# Shaping a minibinder against low molecular weight phosphotyrosine protein phosphatase

We began with an 83-residue helical minibinder, modelled against the loops and a helical patch of low molecular weight phosphotyrosine protein phosphatase.

The target: MAAGEVKSVLFVCLGNICRSPIAEAVFRKLVTDEKVENKWRIDSAATSTYEIGNPPDYRGQTCMKKHGITMNHIARQVTKDDFQTFDYILCMDESNLRDLKRKSNQVKDCKAKIELLGAYDPQKQLIIEDPYYGNEKDFETVYEQCVRCCKAFLEKPH

The starting design: GAREVIREALEVIRAAIFDGELDEEKIREYKARLLAEAPGASLSLDTLARDALHFLDVLERGTLDDPEDARRHYEDIKRRLNQ

Computed backbone of the complex, before any changes:
Amino acid sequence: MAAGEVKSVLFVCLGNICRSPIAEAVFRKLVTDEKVENKWRIDSAATSTYEIGNPPDYRGQTCMKKHGITMNHIARQVTKDDFQTFDYILCMDESNLRDLKRKSNQVKDCKAKIELLGAYDPQKQLIIEDPYYGNEKDFETVYEQCVRCCKAFLEKPH
Amino acid sequence: GAREVIREALEVIRAAIFDGELDEEKIREYKARLLAEAPGASLSLDTLARDALHFLDVLERGTLDDPEDARRHYEDIKRRLNQ
């Protein structure tokens, strides 16, 4: 019996430099700490082309270093293949969700469950707001939301 | 107020993406005005102002590669503003 089924999650935001890389790094740390890293395929992507090729926003990197979490990612746009190969696509706000659902309708055999990451938040903070024109506190808020949501997501059956 | 500044910023964005009218002075002007207005706005208008700000920044940097994605982004902000 091969280690059973590998599950897959793709975190998505507008640019893939501020929010979804934080969610990705948080989730990767959680599964590593639980010693189940080998059971998960984890990535992040953007709905737009705006930041393709860029590393995560420096403010987000600074925030994550304070929490002892490394980030290694280069922004990319979500592809048709992503909808066919990921079990879950978890996005940050309603604009992301609308764009993802539109893109998924153009894909034959969409496998992915497309949801707001914030739907998993036990504190009911449904929307993870874009901190691009925000400050250090806004990035900390994104981090805290991602921790709560990713923990709750990981705890549910897969 | 913030709603009117966002609407005017959207017109700068619209002109750039639909008509090819990239007006760098207006982009700088509306970035400054949105930054000034957003802190006093409701949460939803603050969010829209920041989205409009990001869009103006992308236009200024010249990193807009997909015209159809840009048009959909504009329409999304416009729709949310009118709610």

The binder's third helix lay against the target's loop tyrosines, Y50, Y132 and Y133. Its fourth helix reached a positively charged stretch of the target containing R98, R102 and K103. Nothing was measured in a lab: every structure was predicted, and every effect was judged from the computed interface.

## The basic patch and the tyrosine loops

The first trial, R72Q, gave a variant expected to bind as well as the start. In helix 4, binder R72 had rested against target R102 despite their shared charge. Glutamine kept the contact without the repulsion, but a hydrogen bond from binder T47 to target E129 disappeared. The start remained the working design.

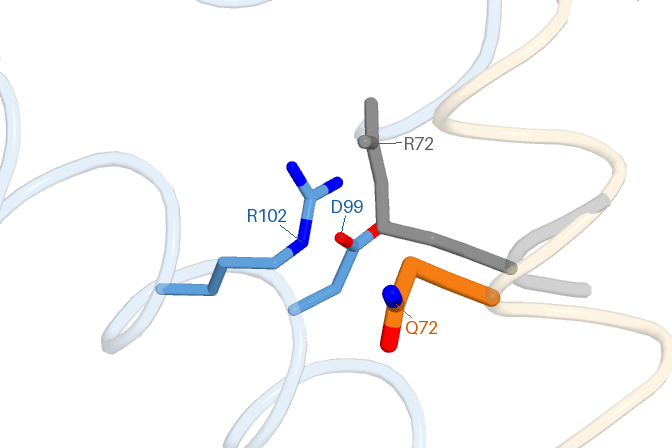
R72Q is shown with the old side chain in gray, the new one in orange, and target D99 and R102 in blue. In every panel, a dashed line is a polar contact in that particular model; some don't hold up in repeat predictions, and the text doesn't count them.

We next examined R50F, and the predicted result was a loss in binding. Binder R50, in helix 3, had leaned on target Y133. An aromatic ring might seem a natural partner for tyrosine, but this variant could not be placed reliably, so perhaps the site needed charge or flexibility.

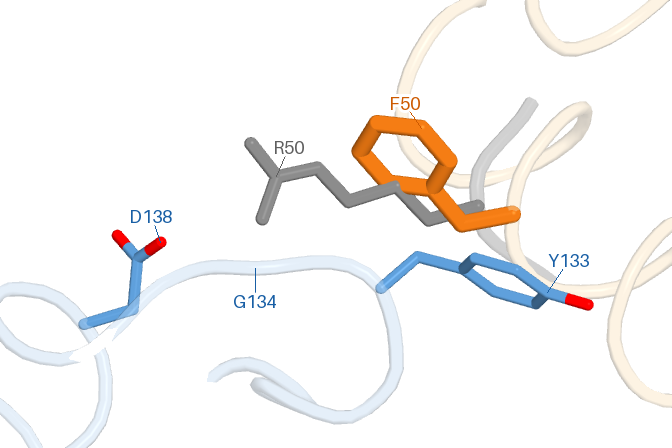
R50F is shown near target Y133, G134 and D138.

Following H73Y, the binder was predicted to bind more weakly. Its histidine in helix 4 had touched target L14 and Y50 and hydrogen-bonded to the latter. No dependable complex emerged with tyrosine, whose larger ring may have been hard to accommodate.

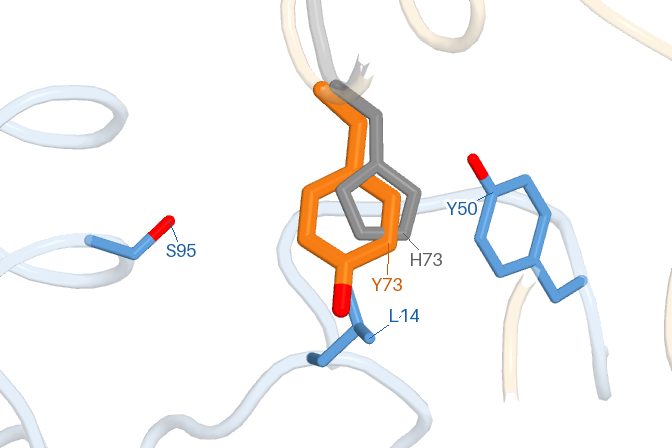
H73Y is shown with target L14, Y50 and S95.

The R50K/R61S/R72E variant was likely, by prediction, to bind less avidly than the working design. The three arginines had met target Y133, E51 and R102, respectively, and their replacements left the binding arrangement uncertain. Losing the salt bridge from binder R61 to target E51 was one possible cause, but the substitutions were not separated here.

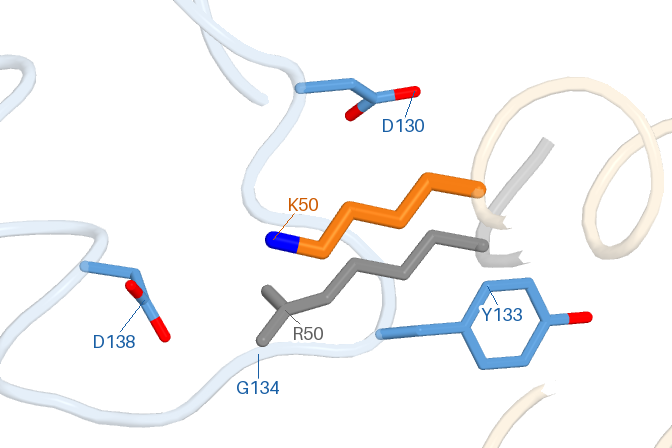
R50K, one of three substitutions, is shown with target D130, Y133, G134 and D138.

The D69P variant was expected to bind less tightly than the working design. In helix 4, binder D69 had made a hydrogen bond to target Q77 and a salt bridge to target K103. Proline could supply neither and may also have strained the backbone; its own contacts could not be established.

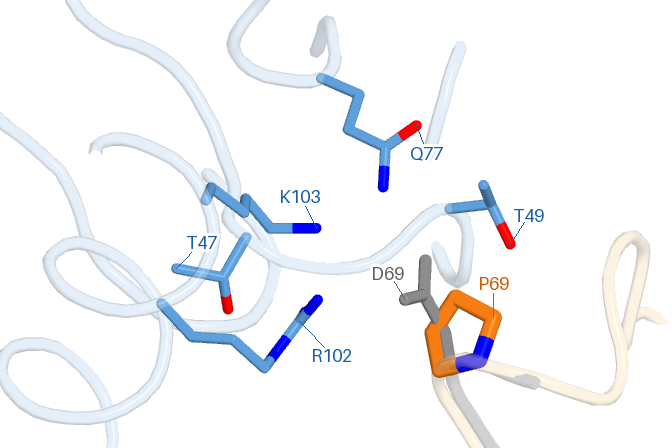
D69P is laid onto the earlier pose, beside target T47, T49, Q77, R102 and K103.

For R50K alone, the computed result was a gain in binding, and this became the working design. Lysine lay against target Y133 as arginine had, while binder T47 lost its hydrogen bond to target E129, so the contacts did not explain the gain. The result did suggest that the earlier triple had suffered from one or both of its other substitutions.

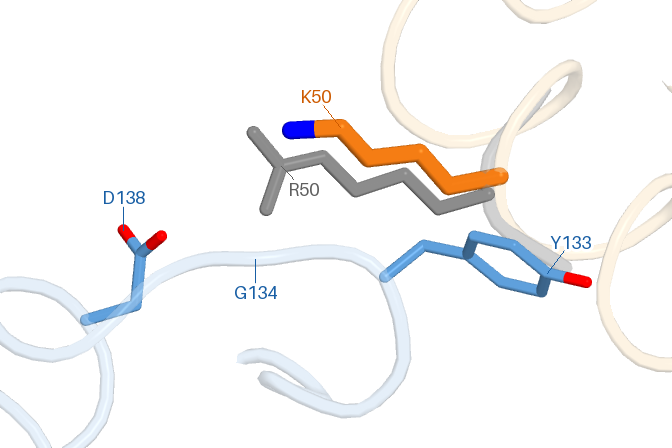
R50K is shown beside target Y133, G134 and D138.

## Around target R98 and E51

Following V58T/D76L/R80W, modelled binding was far weaker, with no trustworthy placement. Binder V58 in helix 3 had touched target Y50. In helix 4, D76 had bonded to target S95 and R98, which binder R80 only grazed. Two hydrophobic side chains may have suited that polar patch poorly, though no single substitution could be blamed.

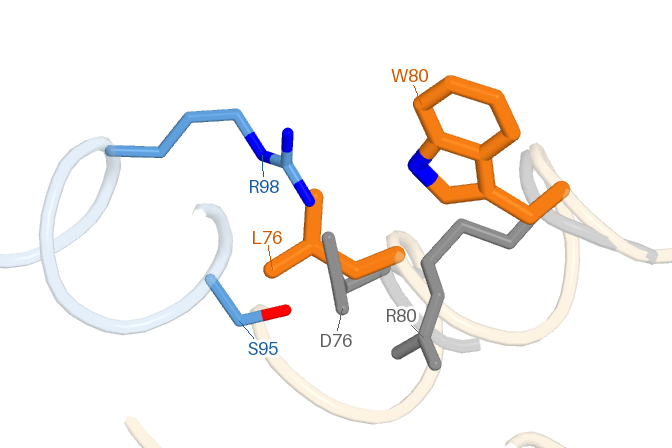
R80W and D76L are laid onto the earlier pose, near target S95 and R98.

The R61E variant was predicted to bind far less avidly than the working design. Binder R61, in helix 3, had formed a salt bridge with target E51. The new geometry was unresolved, but reversing the charge probably turned an attraction into a repulsion.

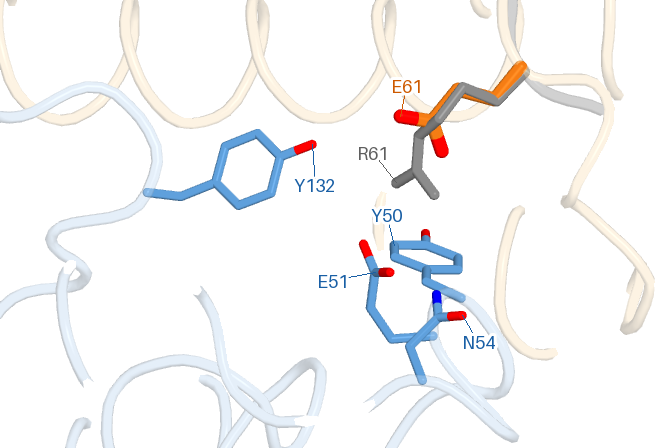
R61E is laid onto the earlier pose, with target Y50, E51, N54 and Y132.

The R80T variant was expected to bind far more tightly, and it became the working design. Where arginine had only brushed target S95 and R98, threonine settled against R98 and hydrogen-bonded to it. A small, neutral hydroxyl side chain plausibly suited that positive neighbour better. Elsewhere, binder L43 gained contact with target I127 and E129, although binder D76 lost its bond to target S95.

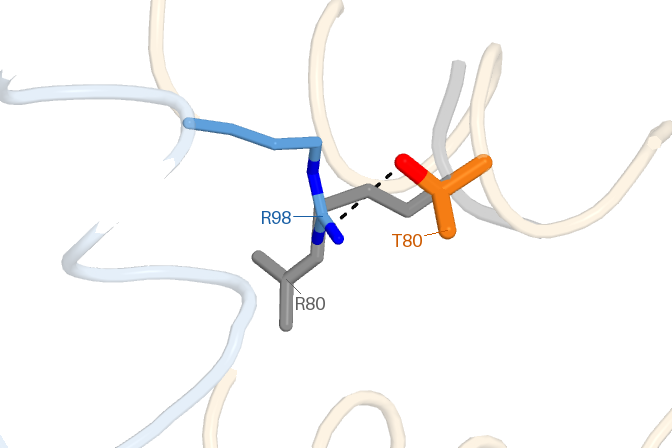
R80T is shown at target R98, with the old binder laid onto the new pose.

## Around target T49, Y50 and S95

When we examined D66I, the prediction was a large loss in binding. Binder D66, in the loop between helices 3 and 4, had rested on target T49, whereas isoleucine made no consistent contact. Aspartate may have helped the loop hold its shape.

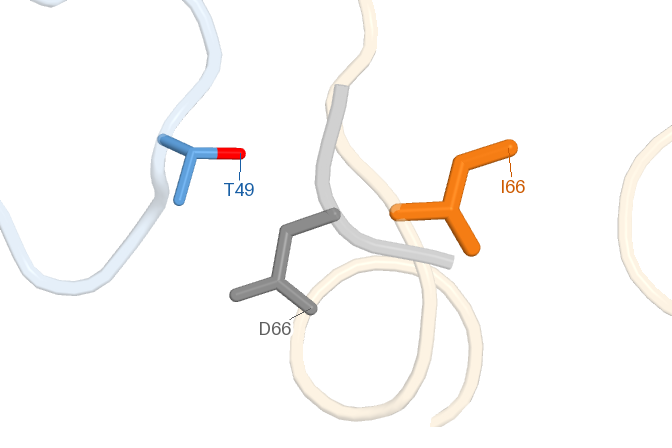
D66I is shown near target T49.

Following H73M, the binder was modelled as binding far more weakly. Methionine touched target S48 and Y50 but lacked histidine's hydrogen bond to Y50 and its contact with target L14. The salt bridge from binder D76 to target R98 also went. Together with the tyrosine result, this suggested a preference for a compact polar ring.

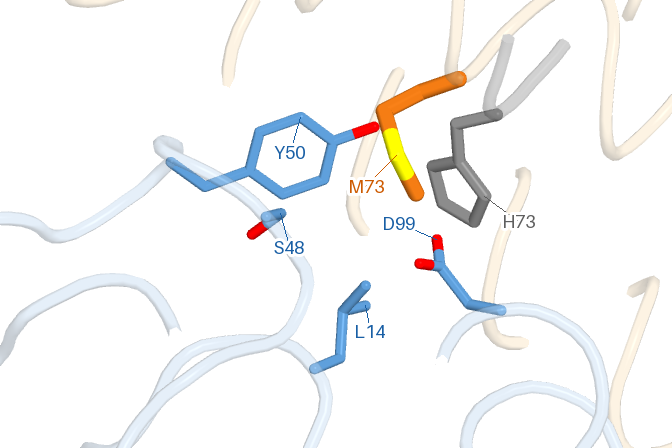
H73M is shown among target L14, S48, Y50 and D99.

The D51N variant was predicted to bind far less avidly than the working design. This substitution in helix 3 removed a negative charge near target D93 and kept the hydrogen bond to target S95, which sounded helpful. Binder H73 did lose touch with target L14, but the contacts offered little explanation for so large a drop.

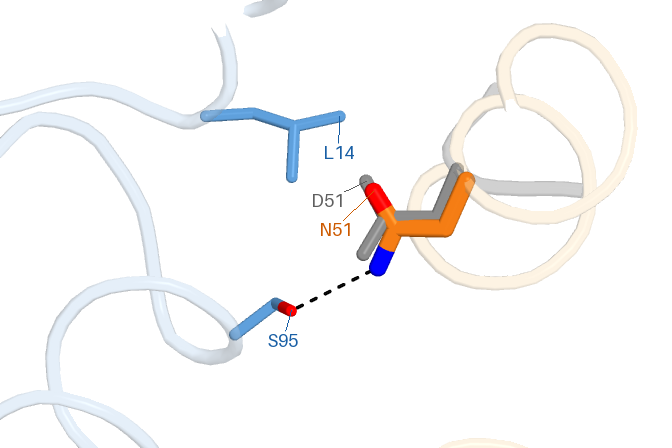
D51N is shown with target L14 and S95.

The F55L variant was expected to bind far more tightly, and it was carried forward. Both side chains, in helix 3, lay against target Y50. The clearest change was next door, where binder H54 gained a hydrogen bond to target D130, plus packing and a backbone hydrogen bond with target Y133. The smaller leucine may have let the helix seat more closely.

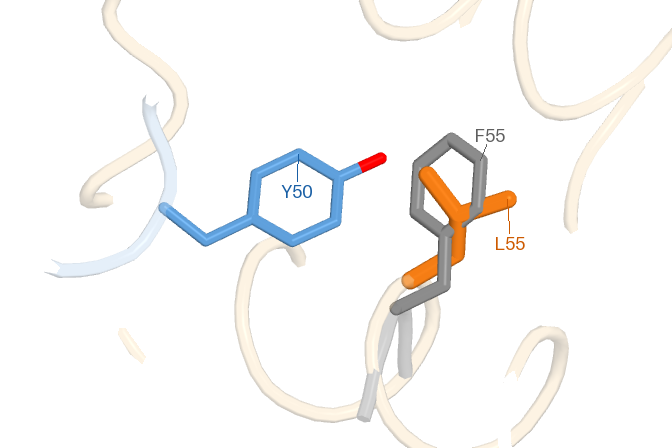
F55L is shown against target Y50.

For D66Q, the computed result was a large loss in binding relative to the working design. Glutamine scarcely reached target T49, which aspartate had touched, and binder L43 came away from target I127 and E129. Polarity alone was apparently not enough in this loop; aspartate's short reach or its charge may have mattered.

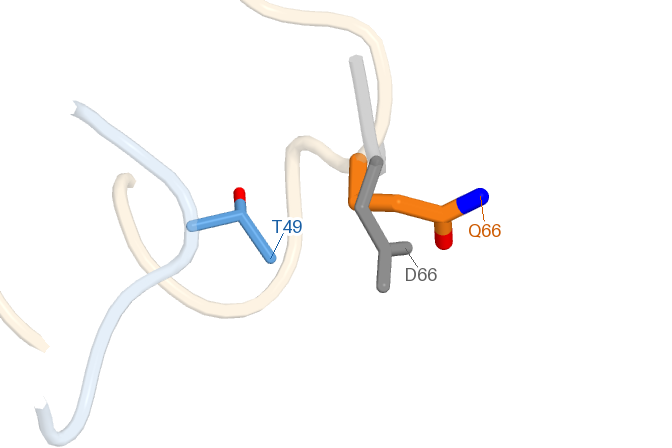
D66Q is shown beside target T49.

## The target loop from I127 to Y133

Following L43N/H54F/D66T, predicted binding was far weaker, and the complex was too uncertain to read. In helix 3, binder L43 had covered target I127 and E129, while binder H54 had nestled among target L14, Y50, Y132 and Y133. Phenylalanine could not reproduce its side-chain hydrogen bond to target D130. With the sensitive binder D66 also replaced, any of the three could have contributed.

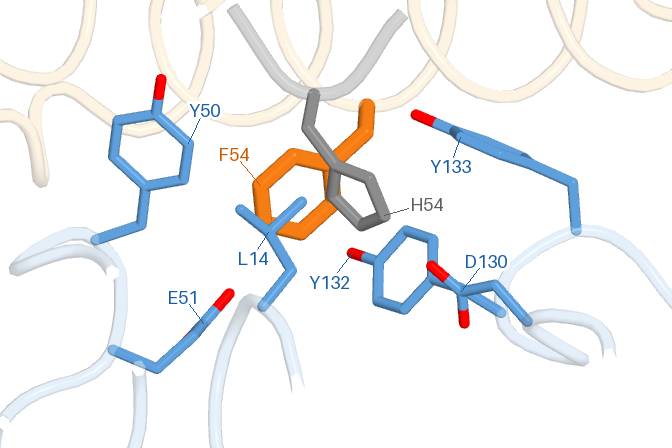
H54F is shown with target L14, Y50, E51, D130, Y132 and Y133.

The D46R/V58A/R79E variant was predicted to bind more avidly, and it became the working design. In helix 3, binder D46 had sat near the like charge of target E129, and arginine made that pairing a salt bridge. Binder A58 kept valine's contact with target Y50, and position 79 in helix 4 had no stable partner before or after. Binder K50 also paired with target E129, and binder T63 bonded to target T49 and Y50, while binder H73 left target L14 and Y50. The charge reversal at 46 was an appealing explanation, but no variant isolated it.

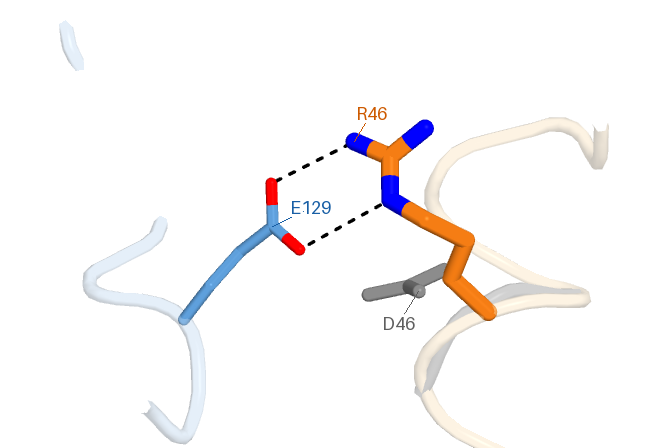
D46R is shown facing target E129.

## The interface as a whole

The highest-ranked design carried D46R/R50K/F55L/V58A/R79E/R80T and was predicted to bind far better than the start.

Its sequence: GAREVIREALEVIRAAIFDGELDEEKIREYKARLLAEAPGASLSLRTLAKDALHLLDALERGTLDDPEDARRHYEDIKETLNQ

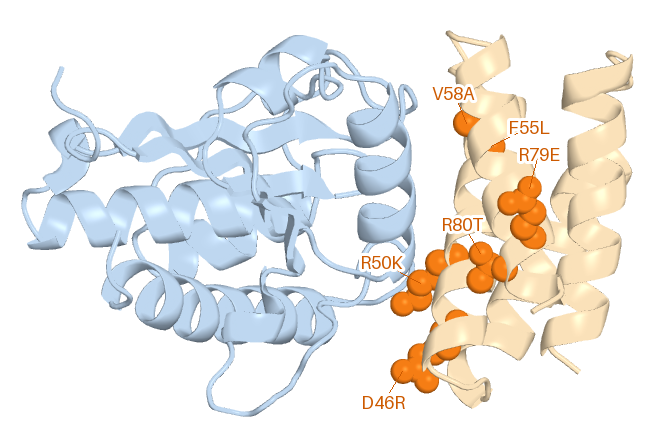
The whole final complex is shown with the target in pale blue, the binder in pale orange, and side chains that differ from the start as orange spheres.

So what did this target want? Along binder helix 3, the predictions favored a histidine at 54 among the target's tyrosines, leucine over phenylalanine at 55, and aspartate at 51 beside target S95. Binder leucines at 35, 43, 53 and 64 supplied further packing. Facing the target's acids, the favored side chains were positive: lysine at 50 and perhaps arginine at 46 for E129, and arginine at 61 for E51. The evidence for positions 43, 46 and 54 came only from contacts and combined substitutions.

Along binder helix 4, the predictions favored aspartates at 69 and 76 opposite target K103 and R98, histidine at 73, and a small hydrogen-bonding threonine at 80, with aspartate kept at 66 in the preceding loop. Position 72 tolerated glutamine. They argued against phenylalanine at 50, an acid at 61, proline at 69, tyrosine or methionine at 73, and even mild-looking amide replacements for the aspartates at 51 and 66.